# Designing an antibody Fv against HypA

The target is the hydrogenase maturation factor HypA from Hyphomicrobiales.

Target sequence: MHELAIAQAAIELAEQAARGRRVRRVTIEVGEFSGVLPEALSFCFDLAAQGTLLDGAELDLRKISGLARCESCAAEFDVSSELATCACGATCLVYLHGRELNVKSIELFECD

Starting Fv, numbered sequentially along each chain: VH: EVQLVESGGGLVQPGGSLRLSCAASGFSLSTKNMHWVRQAPGKGLEWVGWIYASWDSTDYADSVKGRFTISADTSKNTAYLQMNSLRAEDTAVYYCARLSGGFDYWGQGTLVTVSS VL: DIQMTQSPSSLSASVGDRVTITCRASQDISSYLAWYQQKPGKAPKLLIYSASTLQSGVPSRFSGSGSGTDFTLTISSLQPEDFATYYCQQLLSSRTTFGQGTKVEIK

Backbone model:
């Protein structure tokens, strides 16, 4: 997974939503299992934004914690990897959150 | 308007510690990669490290790794450089800068002198 | 890490001269290069980012060109206020590095 390619895709989506206006801030939700390195994404976003409507835009990366439900005992618990094991010993888990990679919102510069 | 103001520099003995502050205004510090850069008297610019505070991500130059720690307090819109085990070669003016295409805003710098 | 080498280390020029400073990267950095001006006792000032994009508020006599490994800063008509040291910087890697600087003296 290339964080530069992810940043480029996010910028394309934000530009489409901006409809020709400069973007001040973009908010991206990043799940713990998304496979994205946030330190790389934050830097790659600045690189990819150059020359676009997002040039100079602020980036708000919001972490979405991993949440799983055990199919054996129905317990819900926070997880930090897809290799997690329930306290009951089962490994059959449904991941409710943690794979997000979404452009949540954009904020445009005010027009008068 | 965007502004960065460093503080906390001073005279310190070798082996000592010092904490620098970089107070930001005009933007949310957590939304930009923030960098520390130093300049020894009469010398060029040397990158020290960076932080992305939204995710508490950091990296450091090899010359300071293990001795310096970058952190941030987003409620105060301020970044910090904790310098431990200081050496004479750490004597420099320390700048904070924000990354936005290039380092588009810099603070005025704060002088750190490490001397017996 | 990526090494940046500037040429020349210093130069003297007259008001009105065209001044050229070069910067070489130890590897391909695409166009992720910035130029800074620093006057004595002051913080650096961003002139150019992305190799050729002029920062807002910077006089149009400054220009940048190049991509890959070889980059050039040009001052088309040197002014007395352009006495300063100039630095290039690679921004391909988050472990960013600066050139050693070029001192421009006005004669």
């Amino acid at each position: 997974m290339h964080e530069l390619a992810i940043a480029q895709a996010a910028i394309e989506l934000a530009e489409q939503a901006a409809r020709g206006r400069r973007v001040r801030r973009v908010t991206i939700e990043v799940g713990e299992f998304s496979g994205v390195l946030p330190e790389a994404l934050s830097f790659c976003f600045d690189l990819a934004a150059q020359g676009t409507l997002l040039d100079g835009a602020e980036l708000d990366l919001r972490k979405i914690s991993g949440l799983a439900r055990c199919e054996s005992c129905a317990a819900e618990f926070d997880v930090s990897s897809e290799l997690a094991t329930c306290a009951c010993g089962a490994t059959c888990l449904v991941y409710l959150h943690g794979r997000e990679l979404n452009v949540k919102s954009i904020e445009l510069f005010e027009c008068d | 308007e965007v502004q960065l103001v460093e503080s906390g520099g001073g005279l310190v003995q070798p082996g000592g510690s010092l904490r620098l502050s970089c107070a930001a205004s005009g933007f949310s510090l957590s939304t930009k990669n923030m960098h520390w850069v130093r300049q020894a008297p009469g010398k060029g610019l040397e990158w020290v490290g960076w932080i992305y505070a939204s995710w508490d991500s950091t990296d450091y130059a090899d010359s300071v790794k293990g001795r310096f720690t970058i952190s941030a307090d987003t409620s105060k819109n301020t970044a910090y450089l904790q310098m431990n085990s200081l050496r004479a070669e750490d004597t420099a003016v320390y700048y904070c800068a924000r990354l936005s295409g290039g380092f588009d805003y810099w603070g005025q710098g704060t002088l750190v002198t490490v001397s017996s | 890490d990526i090494q940046m080498t500037q040429s020349p280390s210093s130069l003297s020029a007259s008001v009105g001269d065209r001044v050229t400073i070069t910067c070489r990267a130890s590897q391909d950095i695409s166009s992720y290069l910035a130029w800074y001006q620093q006057k004595p006792g002051k913080a650096p000032k961003l002139l150019i980012y992305s190799a050729s994009t002029l920062q807002s508020g910077v006089p149009s006599r400054f220009s940048g060109s190049g991509s890959g490994t070889d980059f050039t800063l040009t001052i088309s008509s040197l002014q007395p206020e352009d006495f300063a040291t100039y630095y290039c910087q690679q921004l391909l890697s988050s472990r960013t590095t600066f050139g050693q600087g070029t001192k421009v003296e006005i004669k």

All structures and binding effects described here come from computation rather than measurement.

## 1. H:N33S and H:Y52V

With the heavy-chain edits H:N33S and H:Y52V, the modelled complex seems far more loosely bound. In the starting design, H:Asn33 in CDR-H1 hydrogen-bonds to target Ser42 (target residues carry no prefix). H:Tyr52 in CDR-H2 lies against Ser42, Leu59 and Leu61 and hydrogen-bonds to the backbone of both leucines.

The mutant cannot be placed reliably. Its shorter side chains probably cannot reach these partners, though neither edit can be blamed alone. The starting design remains the current lead.

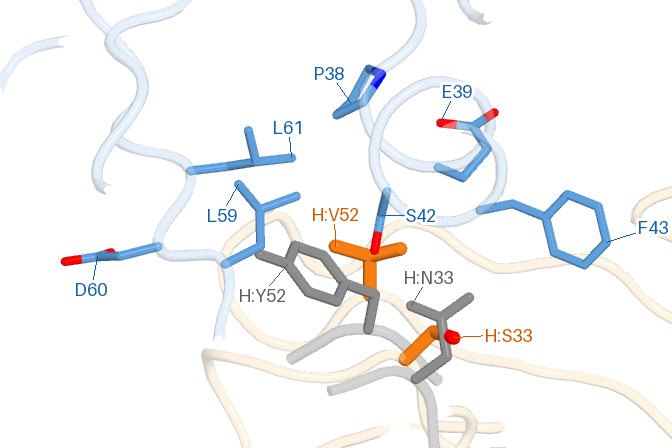
H:N33S and H:Y52V, with old side chains in gray, new ones in orange, and target residues including Ser42, Leu59 and Leu61 in blue. Each close-up shows one of several predicted models, with close polar atoms joined by dashes; the text follows the consensus of the predictions, so the two can differ.

## 2. H:K32I and H:N33Y

The mutant with H:K32I and H:N33Y is predicted to be a far worse binder than the current lead. H:Lys32 in CDR-H1 rests against Glu58 and hydrogen-bonds to the backbone of Gly56 and Ala57. An isoleucine side chain cannot make those bonds, and tyrosine may crowd Ser42. No dependable binding mode emerges to distinguish these explanations.

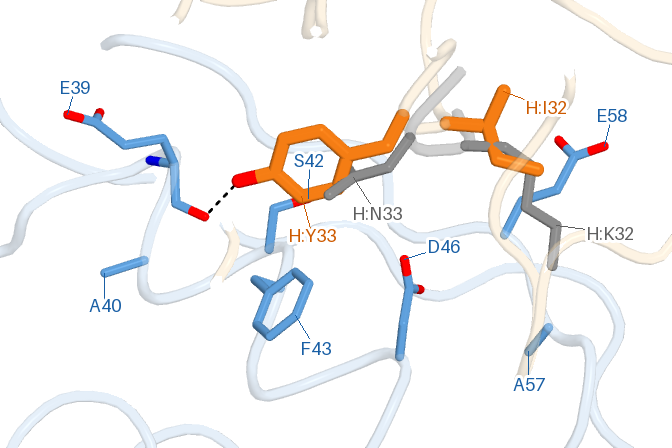
H:K32I and H:N33Y near target Ser42, Ala57 and Glu58.

## 3. H:G101A and L:L92Y

Pairing H:G101A with the light-chain edit L:L92Y strongly favors predicted binding. H:Gly101 in CDR-H3 hydrogen-bonds through its backbone to Asp46 and Gln50, whereas alanine sits against Leu47 on the target helix. In CDR-L3, L:Leu92 grazes Phe43 and Leu47, and its replacement only brushes Met1.

The Fv also shifts. H:Lys32 trades its bonds to the target backbone for a salt bridge with Asp46, H:Tyr52 gains contact with Pro38 and Glu39, and H:Thr31 loses its backbone bond to Leu59. The gain may reflect the new nonpolar contact, the shift or both, so neither edit gets sole credit. Both enter the current lead.

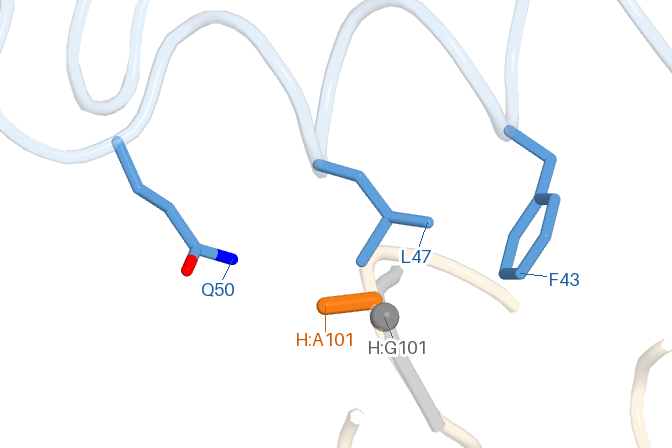
H:G101A near target Phe43, Leu47 and Gln50, with the old binder laid onto the new pose.

## 4. H:N33K and H:A101G

When you put H:N33K and H:A101G into the binder, predicted affinity falls sharply. In the current lead, H:Asn33 lightly touches Glu39 and Ser42, and H:Ala101 meets Leu47. Returning to glycine removes that methyl group, while lysine may be too long for position 33 despite the nearby acid. The mutant's placement is uncertain, and both edits are dropped.

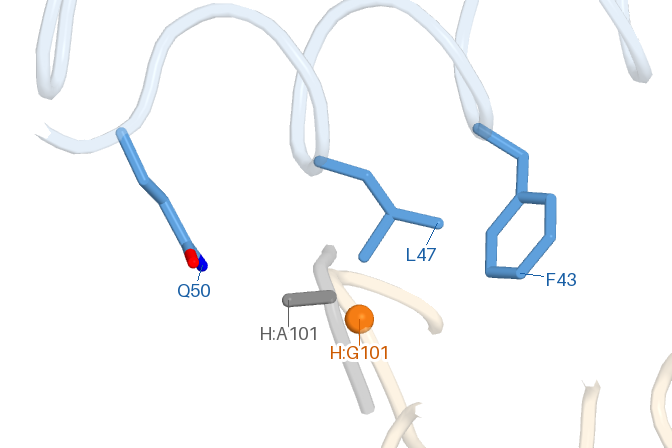
H:A101G beside target Phe43, Leu47 and Gln50.

## 5. H:L99E

Within the binder, H:L99E greatly decreases computed affinity. H:Leu99 in CDR-H3 lies against the ring of Phe43, and with glutamate no convincing complex forms. A likely reason is that the carboxylate must shed water to approach a nonpolar surface that offers little in return.

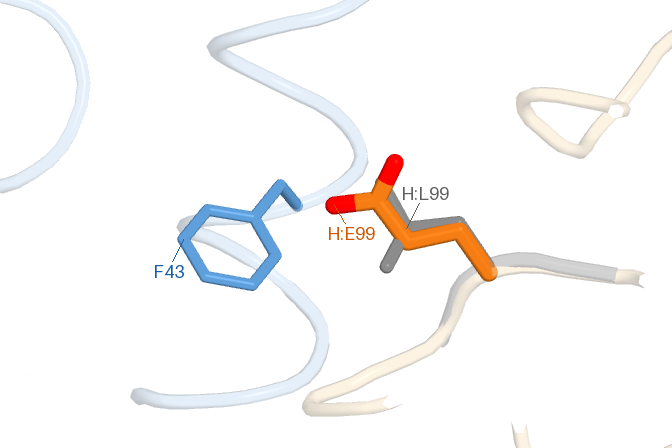
H:L99E beside target Phe43, with the mutant laid onto the earlier design's pose.

## 6. H:F27K

With H:F27K, the predicted complex seems much more loosely bound. H:Phe27 in CDR-H1 only grazes Glu58, so its target contacts do not explain why the lysine mutant lacks a well-defined position. An aromatic residue here often supports the loop from within, and lysine may remove that support.

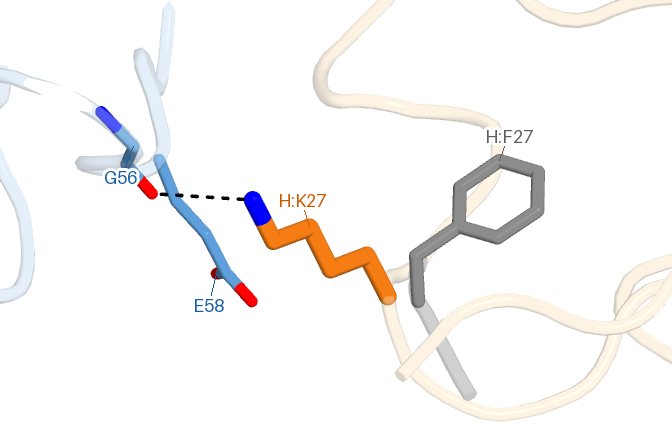
H:F27K near target Gly56 and Glu58.

## 7. H:T31D

The H:T31D mutant is expected to bind far worse than the current lead. H:Thr31 in CDR-H1 makes glancing contact with Arg25, Ser42, Glu58 and Leu59. Aspartate yields no trustworthy arrangement, plausibly because its charge is repelled by Glu58 and Asp60 on the target strand.

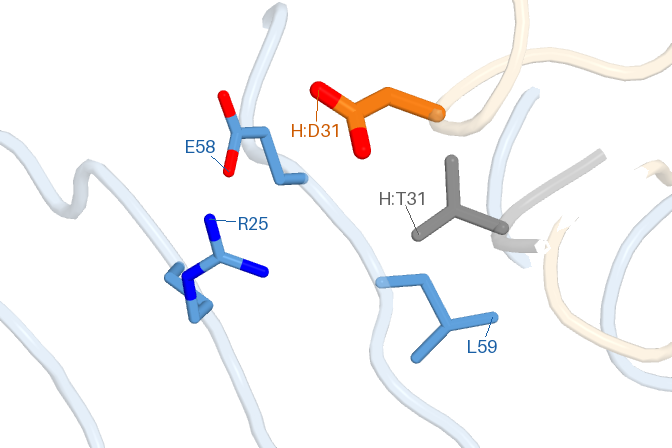
H:T31D near target Arg25, Glu58 and Leu59.

## 8. H:T31L

H:T31L, at the same position, favors predicted binding. Where threonine only skims the strand, leucine settles against Glu58 and Asp60. Even acidic residues have methylene groups to pack against, and a longer, neutral side chain can probably use them without the repulsion aspartate would face. H:T31L joins the current lead.

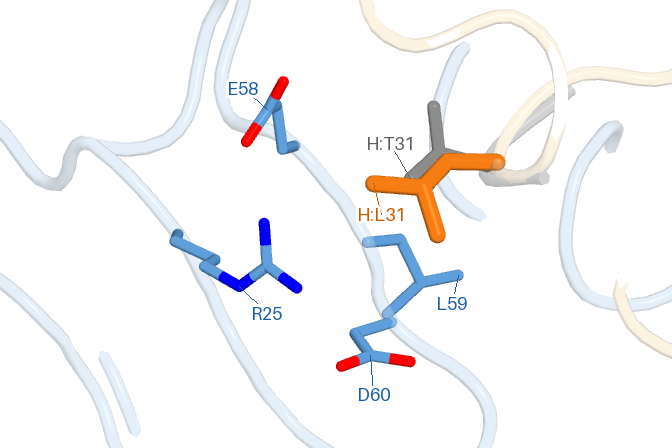
H:T31L with target Arg25, Glu58, Leu59 and Asp60.

## 9. H:L99M and L:L91E

When you introduce H:L99M and L:L91E, computed affinity drops steeply. H:Leu99 and the CDR-L3 residue L:Leu91 both press on Phe43, and the mutant has no reliable fit. Methionine changes the shape of this hydrophobic contact, while glutamate brings a charge to it. Either or both could be responsible.

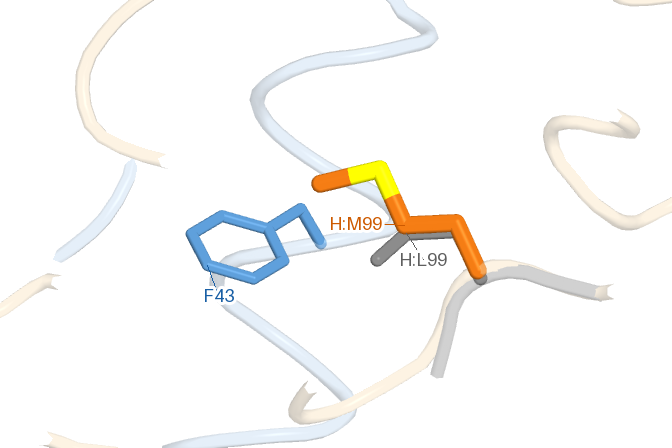
H:L99M beside target Phe43, with the mutant superimposed on the earlier design's pose.

## 10. L:S50G

The L:S50G edit leaves predicted affinity essentially unaltered. Serine and glycine at this CDR-L2 position both make only faint contact with Leu47, suggesting that the hydroxyl contributes little in this pose. The current lead keeps serine.

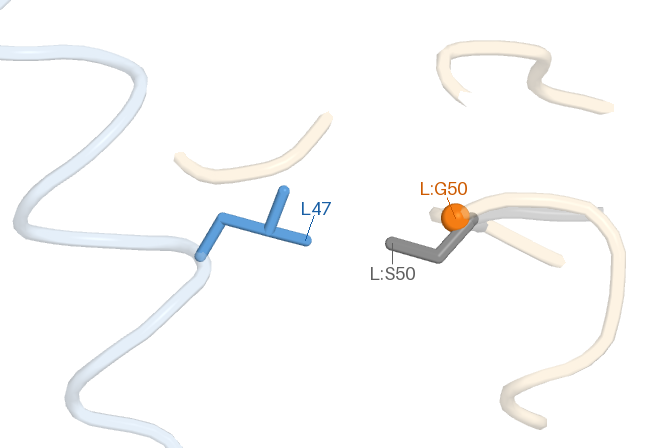
L:S50G near target Leu47.

## 11. H:A101L and L:Y92R

With H:A101L and L:Y92R, the modelled complex seems about as tightly bound as before. H:Leu101 keeps alanine's contact with Leu47 and also reaches Phe43, Asp46 and Gln50. L:Arg92 loses tyrosine's slight touch on Met1 and finds no lasting partner.

Elsewhere, packing is lost between H:Tyr52 and Glu39, H:Ser100 and Asp46, and L:Tyr49 and Gln50. Gains and losses may cancel, and neither edit is kept.

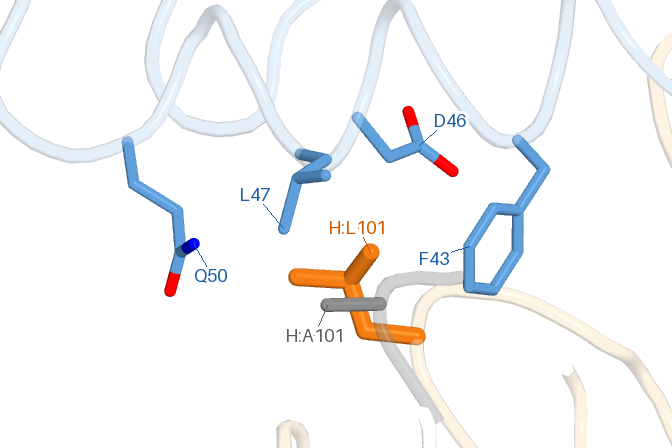
H:A101L among target Phe43, Asp46, Leu47 and Gln50.

## 12. H:S28T and L:Y32F

The mutant carrying H:S28T and L:Y32F is predicted to be about as good a binder as the current lead. In CDR-H1, H:Thr28 hydrogen-bonds to Glu58, which serine only grazes. In CDR-L1, L:Phe32 covers Met1, Phe43 and Leu47 just as tyrosine does. H:Trp55 also gains packing against Leu61. The added contacts bring no clear benefit, and the current lead stands.

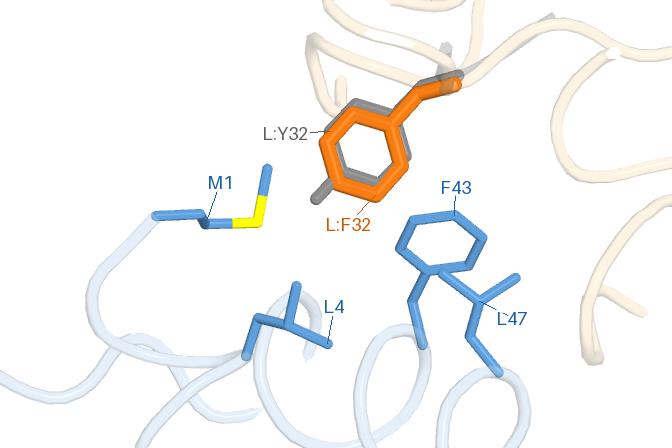
L:Y32F with target Met1, Leu4, Phe43 and Leu47.

## 13. H:W50H

H:W50H in CDR-H2 disfavors predicted binding. Tryptophan lies against Glu39, while the smaller histidine touches both Glu39 and Phe43 in a shifted pose. H:Asn33 gains a bond to the Glu39 backbone, and both it and H:His35 now meet Phe43.

However, Asp46 loses its salt bridge with H:Lys32 and its hydrogen bond with H:Ser100, and H:Tyr52 leaves Pro38. These losses appear to outweigh the gains, so tryptophan stays.

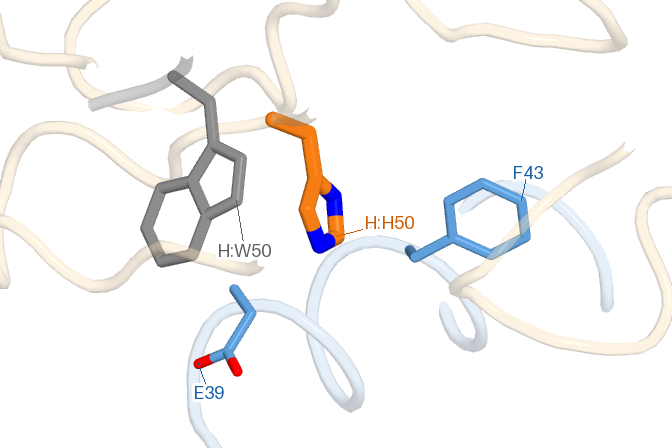
H:W50H beside target Glu39 and Phe43.

## 14. H:L99I

When you put H:L99I into the binder, expected affinity falls a long way. Leucine contacts Phe43, but its isomer gives no credible bound structure. Isoleucine is similarly hydrophobic and branches closer to the backbone, which suggests that this site depends on shape as well as nonpolar character.

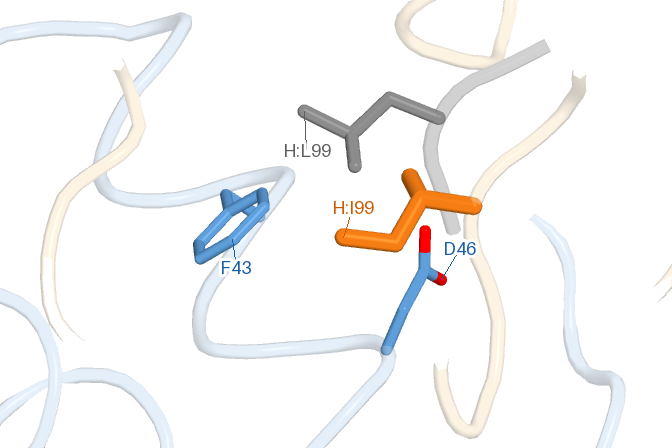
H:L99I near target Phe43 and Asp46.

## 15. H:N33Y

On its own, H:N33Y greatly decreases predicted affinity. H:Asn33 only brushes Glu39 in the current lead, yet the tyrosine mutant cannot be positioned with confidence. There may be too little room for a ring. The earlier serine and lysine mutants also fare badly, consistent with a need for asparagine's particular size and polarity, although each carries a second edit.

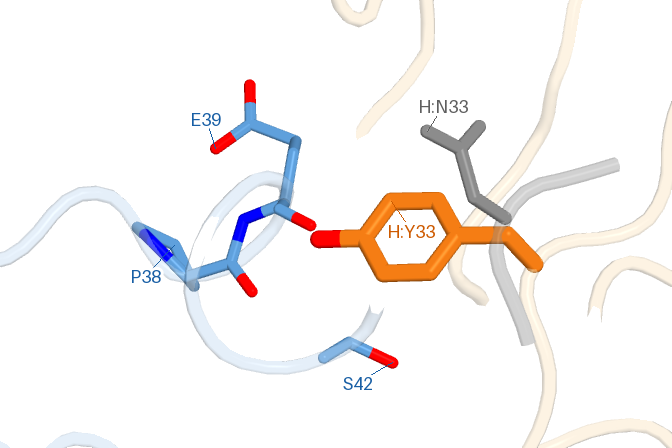
H:N33Y near target Pro38, Glu39 and Ser42.

## 16. H:S57R

With H:S57R, the computed complex seems more tightly bound. H:Ser57 in CDR-H2 has no stable contact with the target, whereas arginine lies against Pro38 and forms a salt bridge with Glu39. Its length and positive charge probably suit this acidic end of the helix.

Elsewhere, H:Ser28 gains a hydrogen bond to Glu58, and H:Asn33 packs against Glu39 and bonds to its backbone. H:S57R joins the current lead.

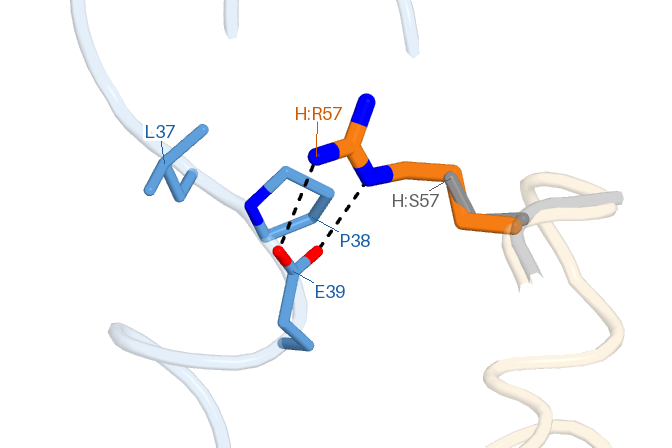
H:S57R with target Leu37, Pro38 and Glu39.

## 17. L:Y32F

The L:Y32F mutant is predicted to bind about as well as the current lead. Tyrosine rests on Phe43 and Leu47, and phenylalanine keeps both contacts while adding Met1. As in mutant 12, the ring seems to matter more than its hydroxyl. Tyrosine is retained.

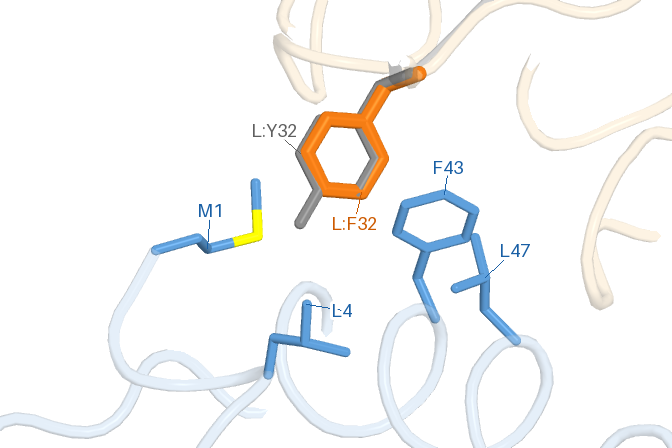
L:Y32F beside target Met1, Phe43 and Leu47.

## The final design

The best design is mutant 16, which carries H:T31L, H:S57R, H:G101A and L:L92Y. It is predicted to bind far better than the starting Fv, and its interface is modelled with confidence.

Final sequence: VH: EVQLVESGGGLVQPGGSLRLSCAASGFSLSLKNMHWVRQAPGKGLEWVGWIYASWDRTDYADSVKGRFTISADTSKNTAYLQMNSLRAEDTAVYYCARLSAGFDYWGQGTLVTVSS VL: DIQMTQSPSSLSASVGDRVTITCRASQDISSYLAWYQQKPGKAPKLLIYSASTLQSGVPSRFSGSGSGTDFTLTISSLQPEDFATYYCQQLYSSRTTFGQGTKVEIK

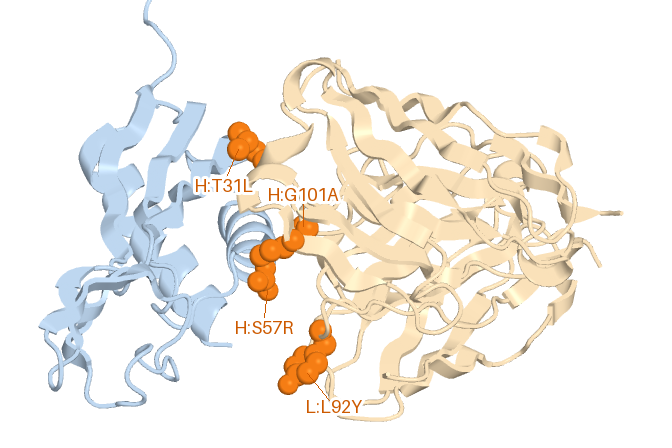
The whole final complex, with the target in pale blue, the binder in pale orange and the side chains that differ from the start as orange spheres.

## What HypA wants from a binder

The predictions favor a nonpolar surface over target Phe43 and Leu47. This comes from leucines at H:99 and L:91, an aromatic ring at L:32, where tyrosine and phenylalanine serve alike, and alanine at H:101, whose benefit is seen only together with L:L92Y.

Around that patch, they favor positive partners for the helix's acids: H:Arg57 for Glu39 and H:Lys32 for Asp46. H:Trp50, H:Tyr52 and the compact, polar H:Asn33 also gather around Glu39. Along the target strand, neutral H:Leu31 suits Glu58 and Asp60, while H:Trp55 covers Leu61 and Lys63. Positions H:28, L:50 and L:92 appear more tolerant.

The predictions argue against acidic side chains facing Phe43 or the Glu58 strand, a bulky residue at H:33, histidine in place of H:Trp50, and lysine in place of H:Phe27. At H:99 they favor leucine specifically, even over a residue as similar as isoleucine.